# Meeting an exposed strand: side chain choices against a halobacterial output domain

The target is a Halobacterial output domain-containing protein from halophilic archaeon J07HX64; the sequence may be one domain of it.

Target sequence: MPERLQVTNWERLVEELERFDAPERTVETDRVRLSFDRAHLSVTRDGQFDAGMPLHEVSGETADSVTIDHTAGTVTLTGDSFEYTFRRPE

The binder is a small protein of 91 residues.

Starting design: GKKPLISESLYKNKKVDILIVQFFINRKLSEKLGEKIKKDFLEKLKNEKEKFKFEFDEEDNGFLFKVKSPDFDYWVKLAKKSLEEVLEKYQ

Computed backbone of the complex, before any changes:
């Protein structure tokens, strides 16, 4: 089931991002990065994020909450006026 | 349930009416038939292509759209439906 977490609940968010199916994870004090062959998603403790794939990149936004759907393979970052859904590559 | 023909990564910003979406298609199909799929897709969109700018990459198995319009939900739904119809030919 999808879990929606406020970024301020950082330790819980890190736990859920570590469970997200990805080939490689880097966890730092203030940052979590999920790395795939040609894609990545990085989220910081203050809600900044950076996502990239060969065809698109998203950065420069600050998220308030993160919704993780482990079954669908998505991470949705939501802020004041924006929403970005990162989808786990095949 | 059924596995969809297309999945997507989607960025929406309603303050400035910007949508960026990447549709992903089956990777083996993209690698084998990507140029045929692109050609058929462009033909279905020919009356709308001035309203879309998109990129296609067989290795990234998809089509990226960048849309600046208050009607971006409509345009993306049209594009997705058109691509699904094209992909049904190659099942």
């Amino acid at each position: 089931m999808p879990e929606r977490l406020q970024v301020t609940n950082w330790e819980r968010l890190v736990e859920e991002l570590e469970r997200f199916d990805a080939p490689e994870r880097t966890v730092e004090t203030d940052r979590v990065r999920l790395s795939f062959d040609r894609a990545h998603l990085s989220v910081t403790r203050d809600g900044q994020f950076d996502a990239g794939m060969p065809l698109h990149e998203v950065s420069g936004e600050t998220a308030d909450s993160v919704t993780i759907d482990h079954t669908a393979g998505t991470v949705t970052l939501t802020g004041d006026s924006f929403e970005y859904t990162f989808r786990r590559p095949e | 349930g059924k596995k969809p023909l297309i999945s997507e990564s989607l960025y929406k910003n309603k303050k400035v009416d910007i949508l960026i979406v990447q549709f992903f298609i089956n990777r083996k199909l993209s690698e084998k038939l990507g140029e045929k799929i692109k050609k058929d897709f462009l033909e279905k969109l020919k009356n709308e292509k001035e309203k879309f700018k998109f990129e296609f990459d067989e290795e990234d198995n998809g089509f990226l759209f960048k849309v600046k319009s208050p009607d971006f939900d409509y345009w993306v739904k049209l594009a997705k439906k058109s691509l699904e119809e094209v992909l049904e030919k190659y099942q």

The site poses a mixed chemical problem. Target strand residues Phe82 to Arg87 offer backbone groups that want hydrogen-bonding partners. Around them lie greasy surfaces (Met53, Leu55, Val58), an imidazole (His56) and charges of both signs (Arg38, Arg87, Glu61, Glu83). A binder has to satisfy all of these at once. The starting design lays its first strand along the target strand, while its second strand, fourth strand and a nearby loop cover Leu55, His56 and Arg38.

Everything here, structures and outcomes alike, is computed: each verdict comes from a structure prediction model's own rating of the interface, not from a laboratory test. Each step changes the best design so far, called the reference.

## The first strand and the helix behind it

Step 1. What happens when S9P, K12A and Q22A are made together?

Result: The trio is predicted to destabilize the complex strongly, so the starting design remains the reference. In it, the side chains of Ser9 and Gln22 hydrogen-bond to the backbone of target Arg87 and to target His56, and Gln22 also packs on Leu55. Lys12 pairs with Glu83 through backbone alone. The variant has no reliable modelled placement. Proline and alanine side chains cannot form hydrogen bonds, which probably costs something at 9 and 22, but the three effects cannot be separated.

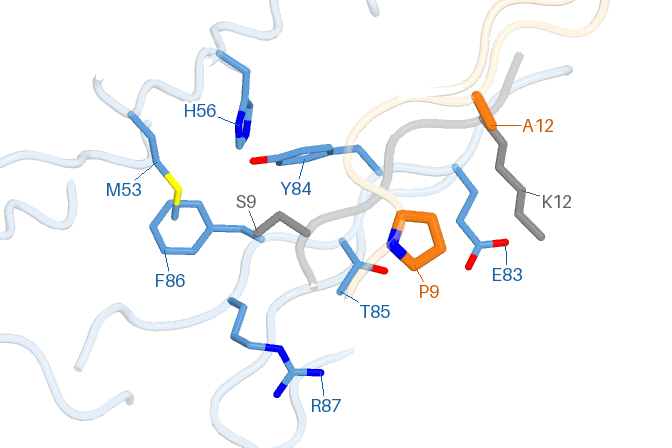
S9P and K12A, laid onto the earlier design's pose, with the old side chains gray, the new ones orange and target residues including Glu83, Thr85 and Arg87 blue. Only one of the repeated predictions is pictured each time, with dashes for its possible hydrogen bonds; some don't hold up in repeat predictions, and the text doesn't count them.

Step 2. Does R27N, on the binder's first helix, matter?

Result: This single mutation is expected to reduce affinity greatly, and the reference stays. Arg27 sits at the rim, only grazing target Glu90, and with asparagine the model settles on no dependable pose. Losing a positive charge near Glu90 may hurt, yet so slight a contact does not explain so large a drop.

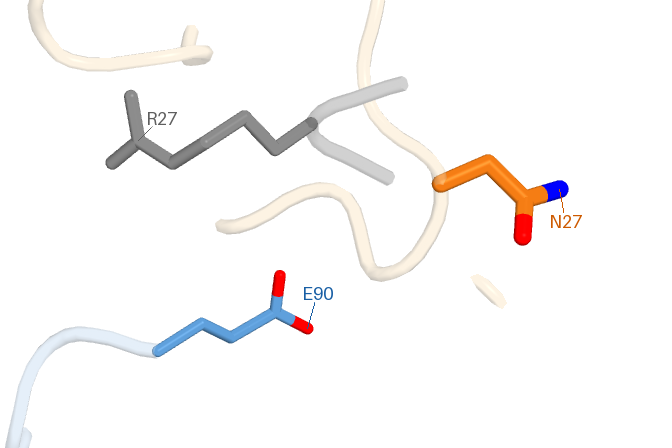
R27N, laid onto the earlier design's pose, beside target Glu90.

Step 3. Can the first strand take S7D and Y11H, with I25F in the loop after strand 2?

Result: Together they are predicted to destabilize the complex by a wide margin; the reference is unchanged. Ser7 had rested on target Arg87, Ile25 had grazed Glu90, and Tyr11 had covered Val58, Phe82 and Tyr84 while hydrogen-bonding to Glu61. None of these contacts can be confirmed in the variant, whose pose is uncertain. Tyr11 had the most to lose, but this step cannot assign blame.

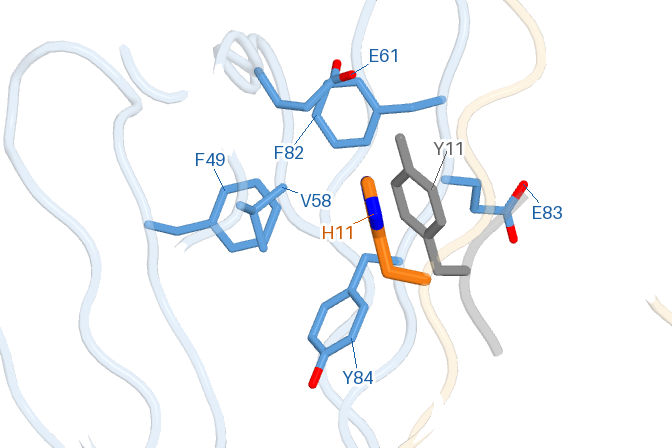
Y11H, with target residues including Val58, Glu61, Phe82 and Tyr84.

## The loop facing Arg38

Step 4. What does E59K do in the loop before strand 4?

Result: It is expected to reduce affinity sharply, so the reference holds. Glu59 forms a salt bridge with target Arg38, and its backbone hydrogen-bonds to the same residue. Lysine reverses the charge, and the model no longer places the binder with confidence. The likely reason is repulsion: two positive side chains now face each other.

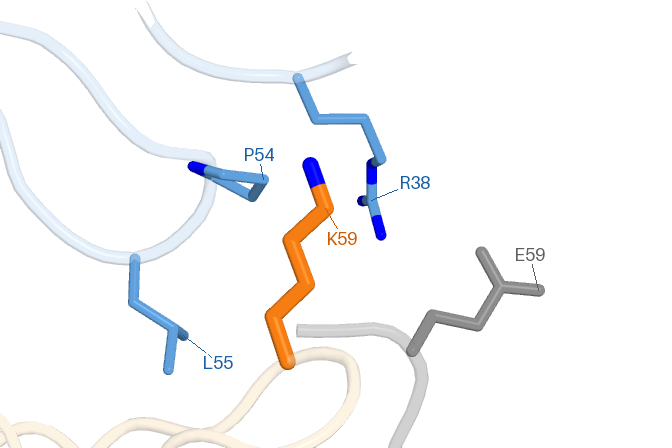
E59K, laid onto the earlier design's pose, near target Arg38, Pro54 and Leu55.

Step 5. How does the interface respond to S7K, S9N and G62S at once?

Result: The combination is predicted to destabilize the complex, plainly though less severely than the previous step, and is not carried forward. Ser7 packs on target Arg87, Ser9 bonds to that residue's backbone, and Gly62, on strand 4, lightly touches Leu55. No trustworthy pose replaces these contacts. Lysine near Arg87 brings like charges together, a possible cost, but the shares of the three mutations stay unknown.

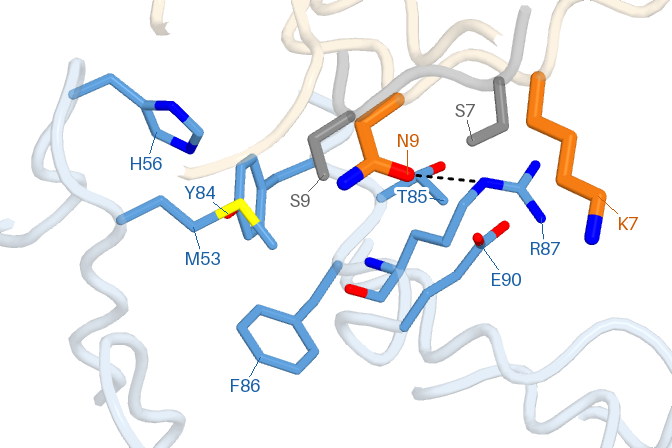
S9N and S7K, with target residues including Met53, Tyr84, Phe86 and Arg87.

## The Leu55 and His56 patch, and the turn at Ser81

Step 6. What if Gln22, in the middle of strand 2, gains a charge through Q22E?

Result: Q22E is predicted to stabilize the complex greatly and becomes the new reference. Gln22 already packed on target Leu55 and His56 and hydrogen-bonded to His56. Glu22 keeps all of that and adds side chain hydrogen bonds to the backbone of both residues. Elsewhere, Lys12 gains a salt bridge with Glu83, and Asp60 replaces Glu59 as the partner of Arg38. A negative charge probably suits this polar spot better than a neutral amide.

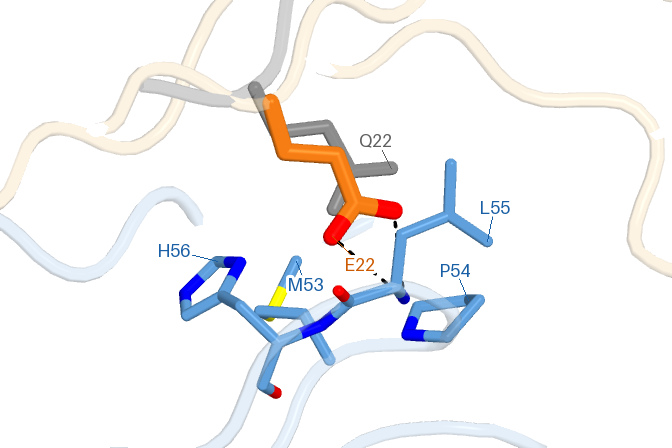
Q22E, with target Met53, Pro54, Leu55 and His56.

Step 7. Is a greasy side chain useful at the turn, as in K15L?

Result: K15L is expected to leave affinity about the same, so the reference is kept. Lys15 lies in the loop after strand 1 and packs on target Ser81; Leu15 hardly reaches it, while Leu10 picks up packing on Thr85. Ser81 is small and polar, so it probably gives leucine little to hold.

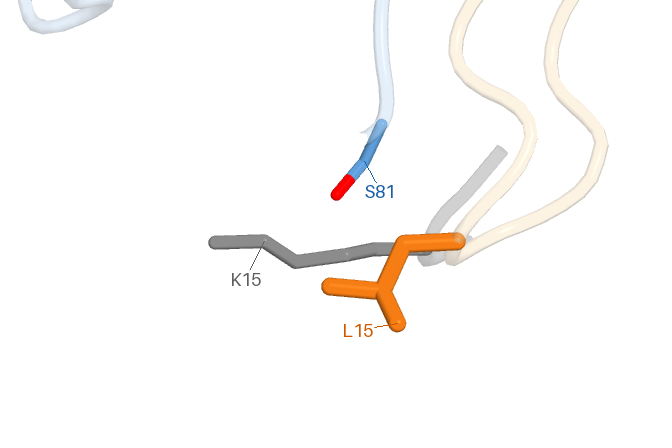
K15L, beside target Ser81.

## Back along the first strand

Step 8. Can Ser9 be exchanged for something long and charged, S9R?

Result: S9R is predicted to destabilize the complex severely, and the reference stays. Arg9 does find partners, packing on target Tyr84 and Phe86 and bonding to the backbone of Ala51. But the whole pose shifts: Ser9's bond to the Arg87 backbone goes, as do the contacts of Ser7 and Glu8 with Arg87 and one of Glu22's bonds, to the backbone of Leu55. Arginine is probably too large for this place.

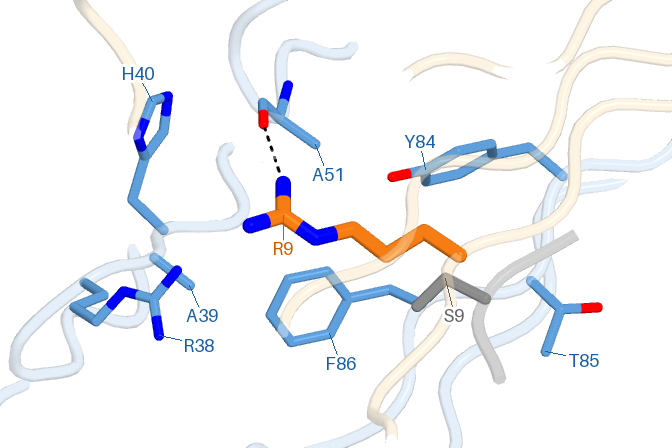
S9R, with target residues including Ala51, Tyr84 and Phe86.

Step 9. What does a modest trim, L10V, do next door?

Result: L10V is expected to enhance affinity and is carried forward as the reference. Residue 10 pairs with target Thr85 backbone to backbone, and that pairing survives unchanged. The one recorded gain is distant, Phe24 now packing on Pro54. These contacts do not really account for the improvement; valine's smaller nonpolar side chain may simply fit better.

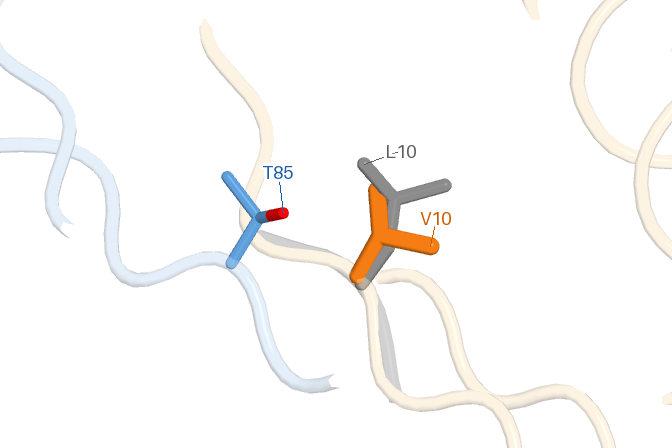
L10V, beside target Thr85.

Step 10. How do I6V, N13S and G62S fare as a set?

Result: The set is predicted to stabilize the complex and becomes the reference. Residue 6, just before strand 1, has no steady target contact before or after. At the end of that strand, Asn13 gives up its hydrogen bond to target Glu61, and Ser13 only brushes Ser81. On strand 4, Ser62 now packs on Leu55, where Gly62 scarcely touched it. Phe24 loses its contact with Pro54. The added contact at 62 may help, but nothing here isolates it.

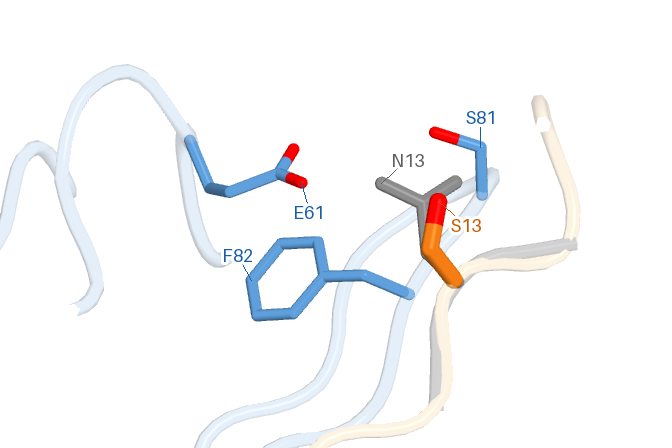
N13S, with target Glu61, Ser81 and Phe82.

## The Leu55 contact on strand 4

Step 11. Does shortening Leu64 through L64V matter?

Result: L64V is expected to reduce affinity, and the reference is retained. Leu64 packs on target Leu55, whereas Val64 meets Pro54 instead and the pose shifts. Tyr11 gains contact with Leu55, but Ser7 leaves Arg87, Ser9 leaves Met53 and Glu22 leaves Pro54. Valine is probably too short to cover Leu55 from here.

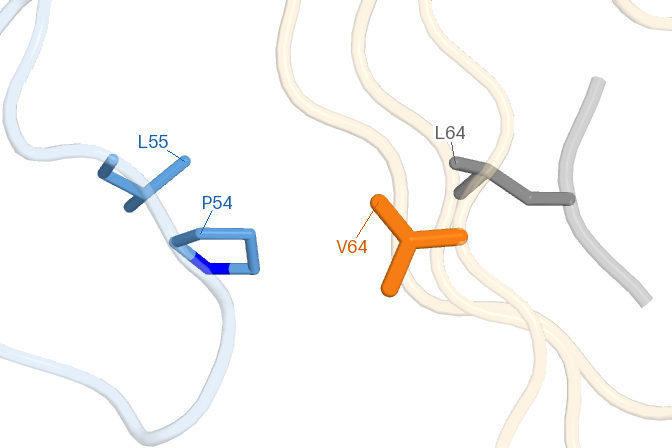
L64V, with target Pro54 and Leu55.

## The Tyr11 anchor and its surroundings

Step 12. Can a charged residue stand in for the tyrosine, as in Y11E?

Result: Y11E is predicted to destabilize the complex drastically; the reference does not change. Tyr11, in the middle of strand 1, spreads over target Val58, Phe82 and Tyr84 and hydrogen-bonds to Glu61. Glu11 leaves the model without a credible pose. The probable reason is the loss of a large aromatic surface.

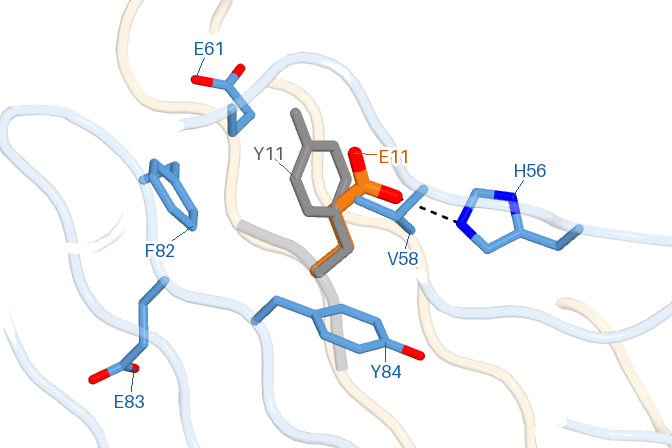
Y11E, with target residues including Val58, Glu61, Phe82 and Tyr84.

Step 13. What follows from E8G, F24M and D57L together?

Result: The three are expected to reduce affinity heavily, so the reference stands. Glu8 bonds to target Arg87 through its backbone, Phe24 on strand 2 packs on Met53, and Asp57 on strand 3 packs on Leu55. The variant has no pose firm enough to show which contacts survive, so the contacts cannot say which mutation does the damage.

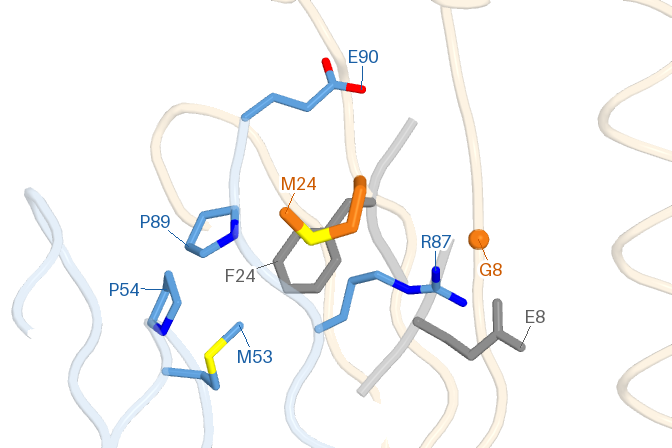
F24M and E8G, laid onto the earlier design's pose, with target residues including Met53, Pro54 and Arg87.

Step 14. Would an aromatic side chain work at residue 9, S9Y?

Result: S9Y is predicted to destabilize the complex profoundly and is set aside. Ser9 packs on target Met53 and bonds to the backbone of Arg87. With Tyr9 the model commits to no placement. As with arginine, sheer size is the likely problem.

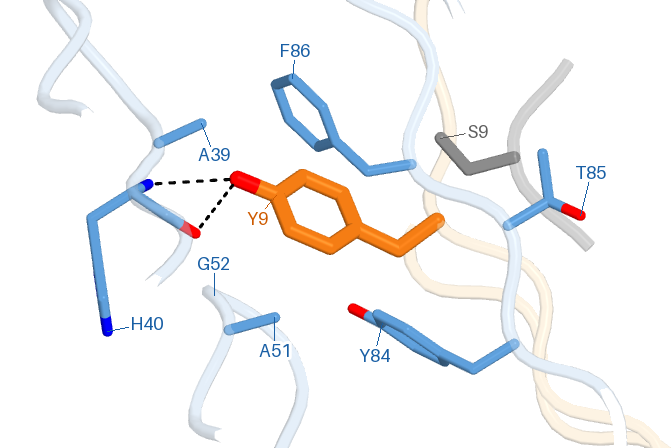
S9Y, with target residues including Ala51, Tyr84 and Phe86.

Step 15. Is a smaller ring enough at residue 11, with Y11H alone?

Result: Y11H is expected to reduce affinity, though less drastically than glutamate did, and the reference remains. His11 still packs on target Val58 and Tyr84 but loses Phe82 and the hydrogen bond to Glu61. Its smaller ring probably covers too little.

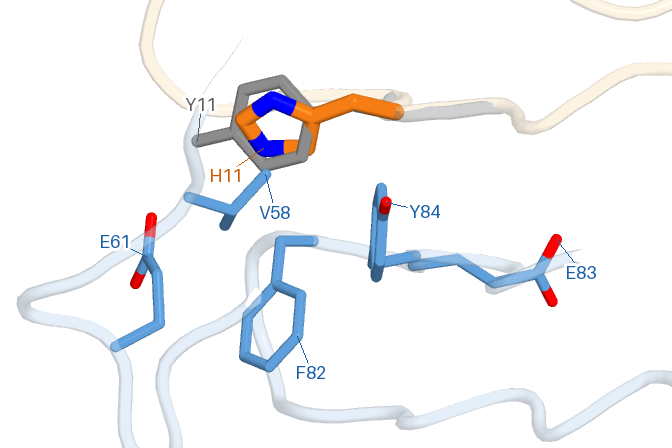
Y11H, with target residues including Val58, Glu61, Phe82 and Tyr84.

Step 16. What happens when S9N, E22Y and L64V are combined?

Result: The combination is predicted to destabilize the complex very strongly, and the reference is kept. Asn9 holds its bond to the Arg87 backbone and adds contacts with target Tyr84 and Phe86. Tyr22 still packs on Pro54 and Leu55 but loses every hydrogen bond Glu22 made, and Val64 has no steady contact. Asp60 also loses its salt bridge with Arg38. L64V was unfavorable alone; the lost bonds at 22 probably add to that, but the shares remain unresolved.

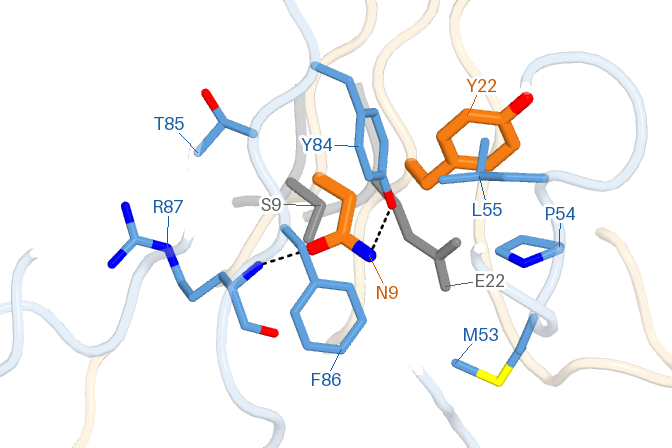
S9N and E22Y, with target residues including Pro54, Leu55, Tyr84 and Arg87.

## The best design and what this target wants

The best design is the reference from step 10, which carries I6V, L10V, N13S, Q22E and G62S. It is predicted to be far better than the start, with a confidently modelled interface.

Final design: GKKPLVSESVYKSKKVDILIVEFFINRKLSEKLGEKIKKDFLEKLKNEKEKFKFEFDEEDNSFLFKVKSPDFDYWVKLAKKSLEEVLEKYQ

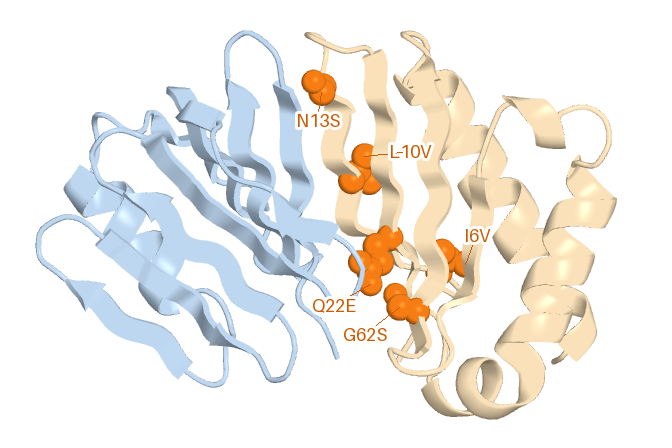
The whole final complex, with the target pale blue, the binder pale orange and the side chains that differ from the start as orange spheres.

The predictions favor a binder strand that pairs, backbone to backbone, with target Thr85 and Glu83. Along it, residue 11 should be tyrosine: histidine and glutamate both lose out. Residue 9 should stay a small serine, since arginine and tyrosine are each strongly disfavored alone; proline and asparagine appeared only in losing combinations. Valine is favored at 10.

Opposite Leu55 and His56, residue 22 calls for glutamate, which can pack and hydrogen-bond together. Residue 64 should keep leucine's reach. Serine at 62 is less certain, having been in one losing set and one winning one.

Facing Arg38, the loop should stay acidic. Lysine at 59 is strongly disfavored, and Asp60 carries the salt bridge in the final model, though it was never varied. Arg27 is worth keeping even though its contacts do not explain why. Position 15 tolerates change. Above all, avoid bulk at 9, positive charge near Arg38, and trading Tyr11's broad ring for anything smaller or charged.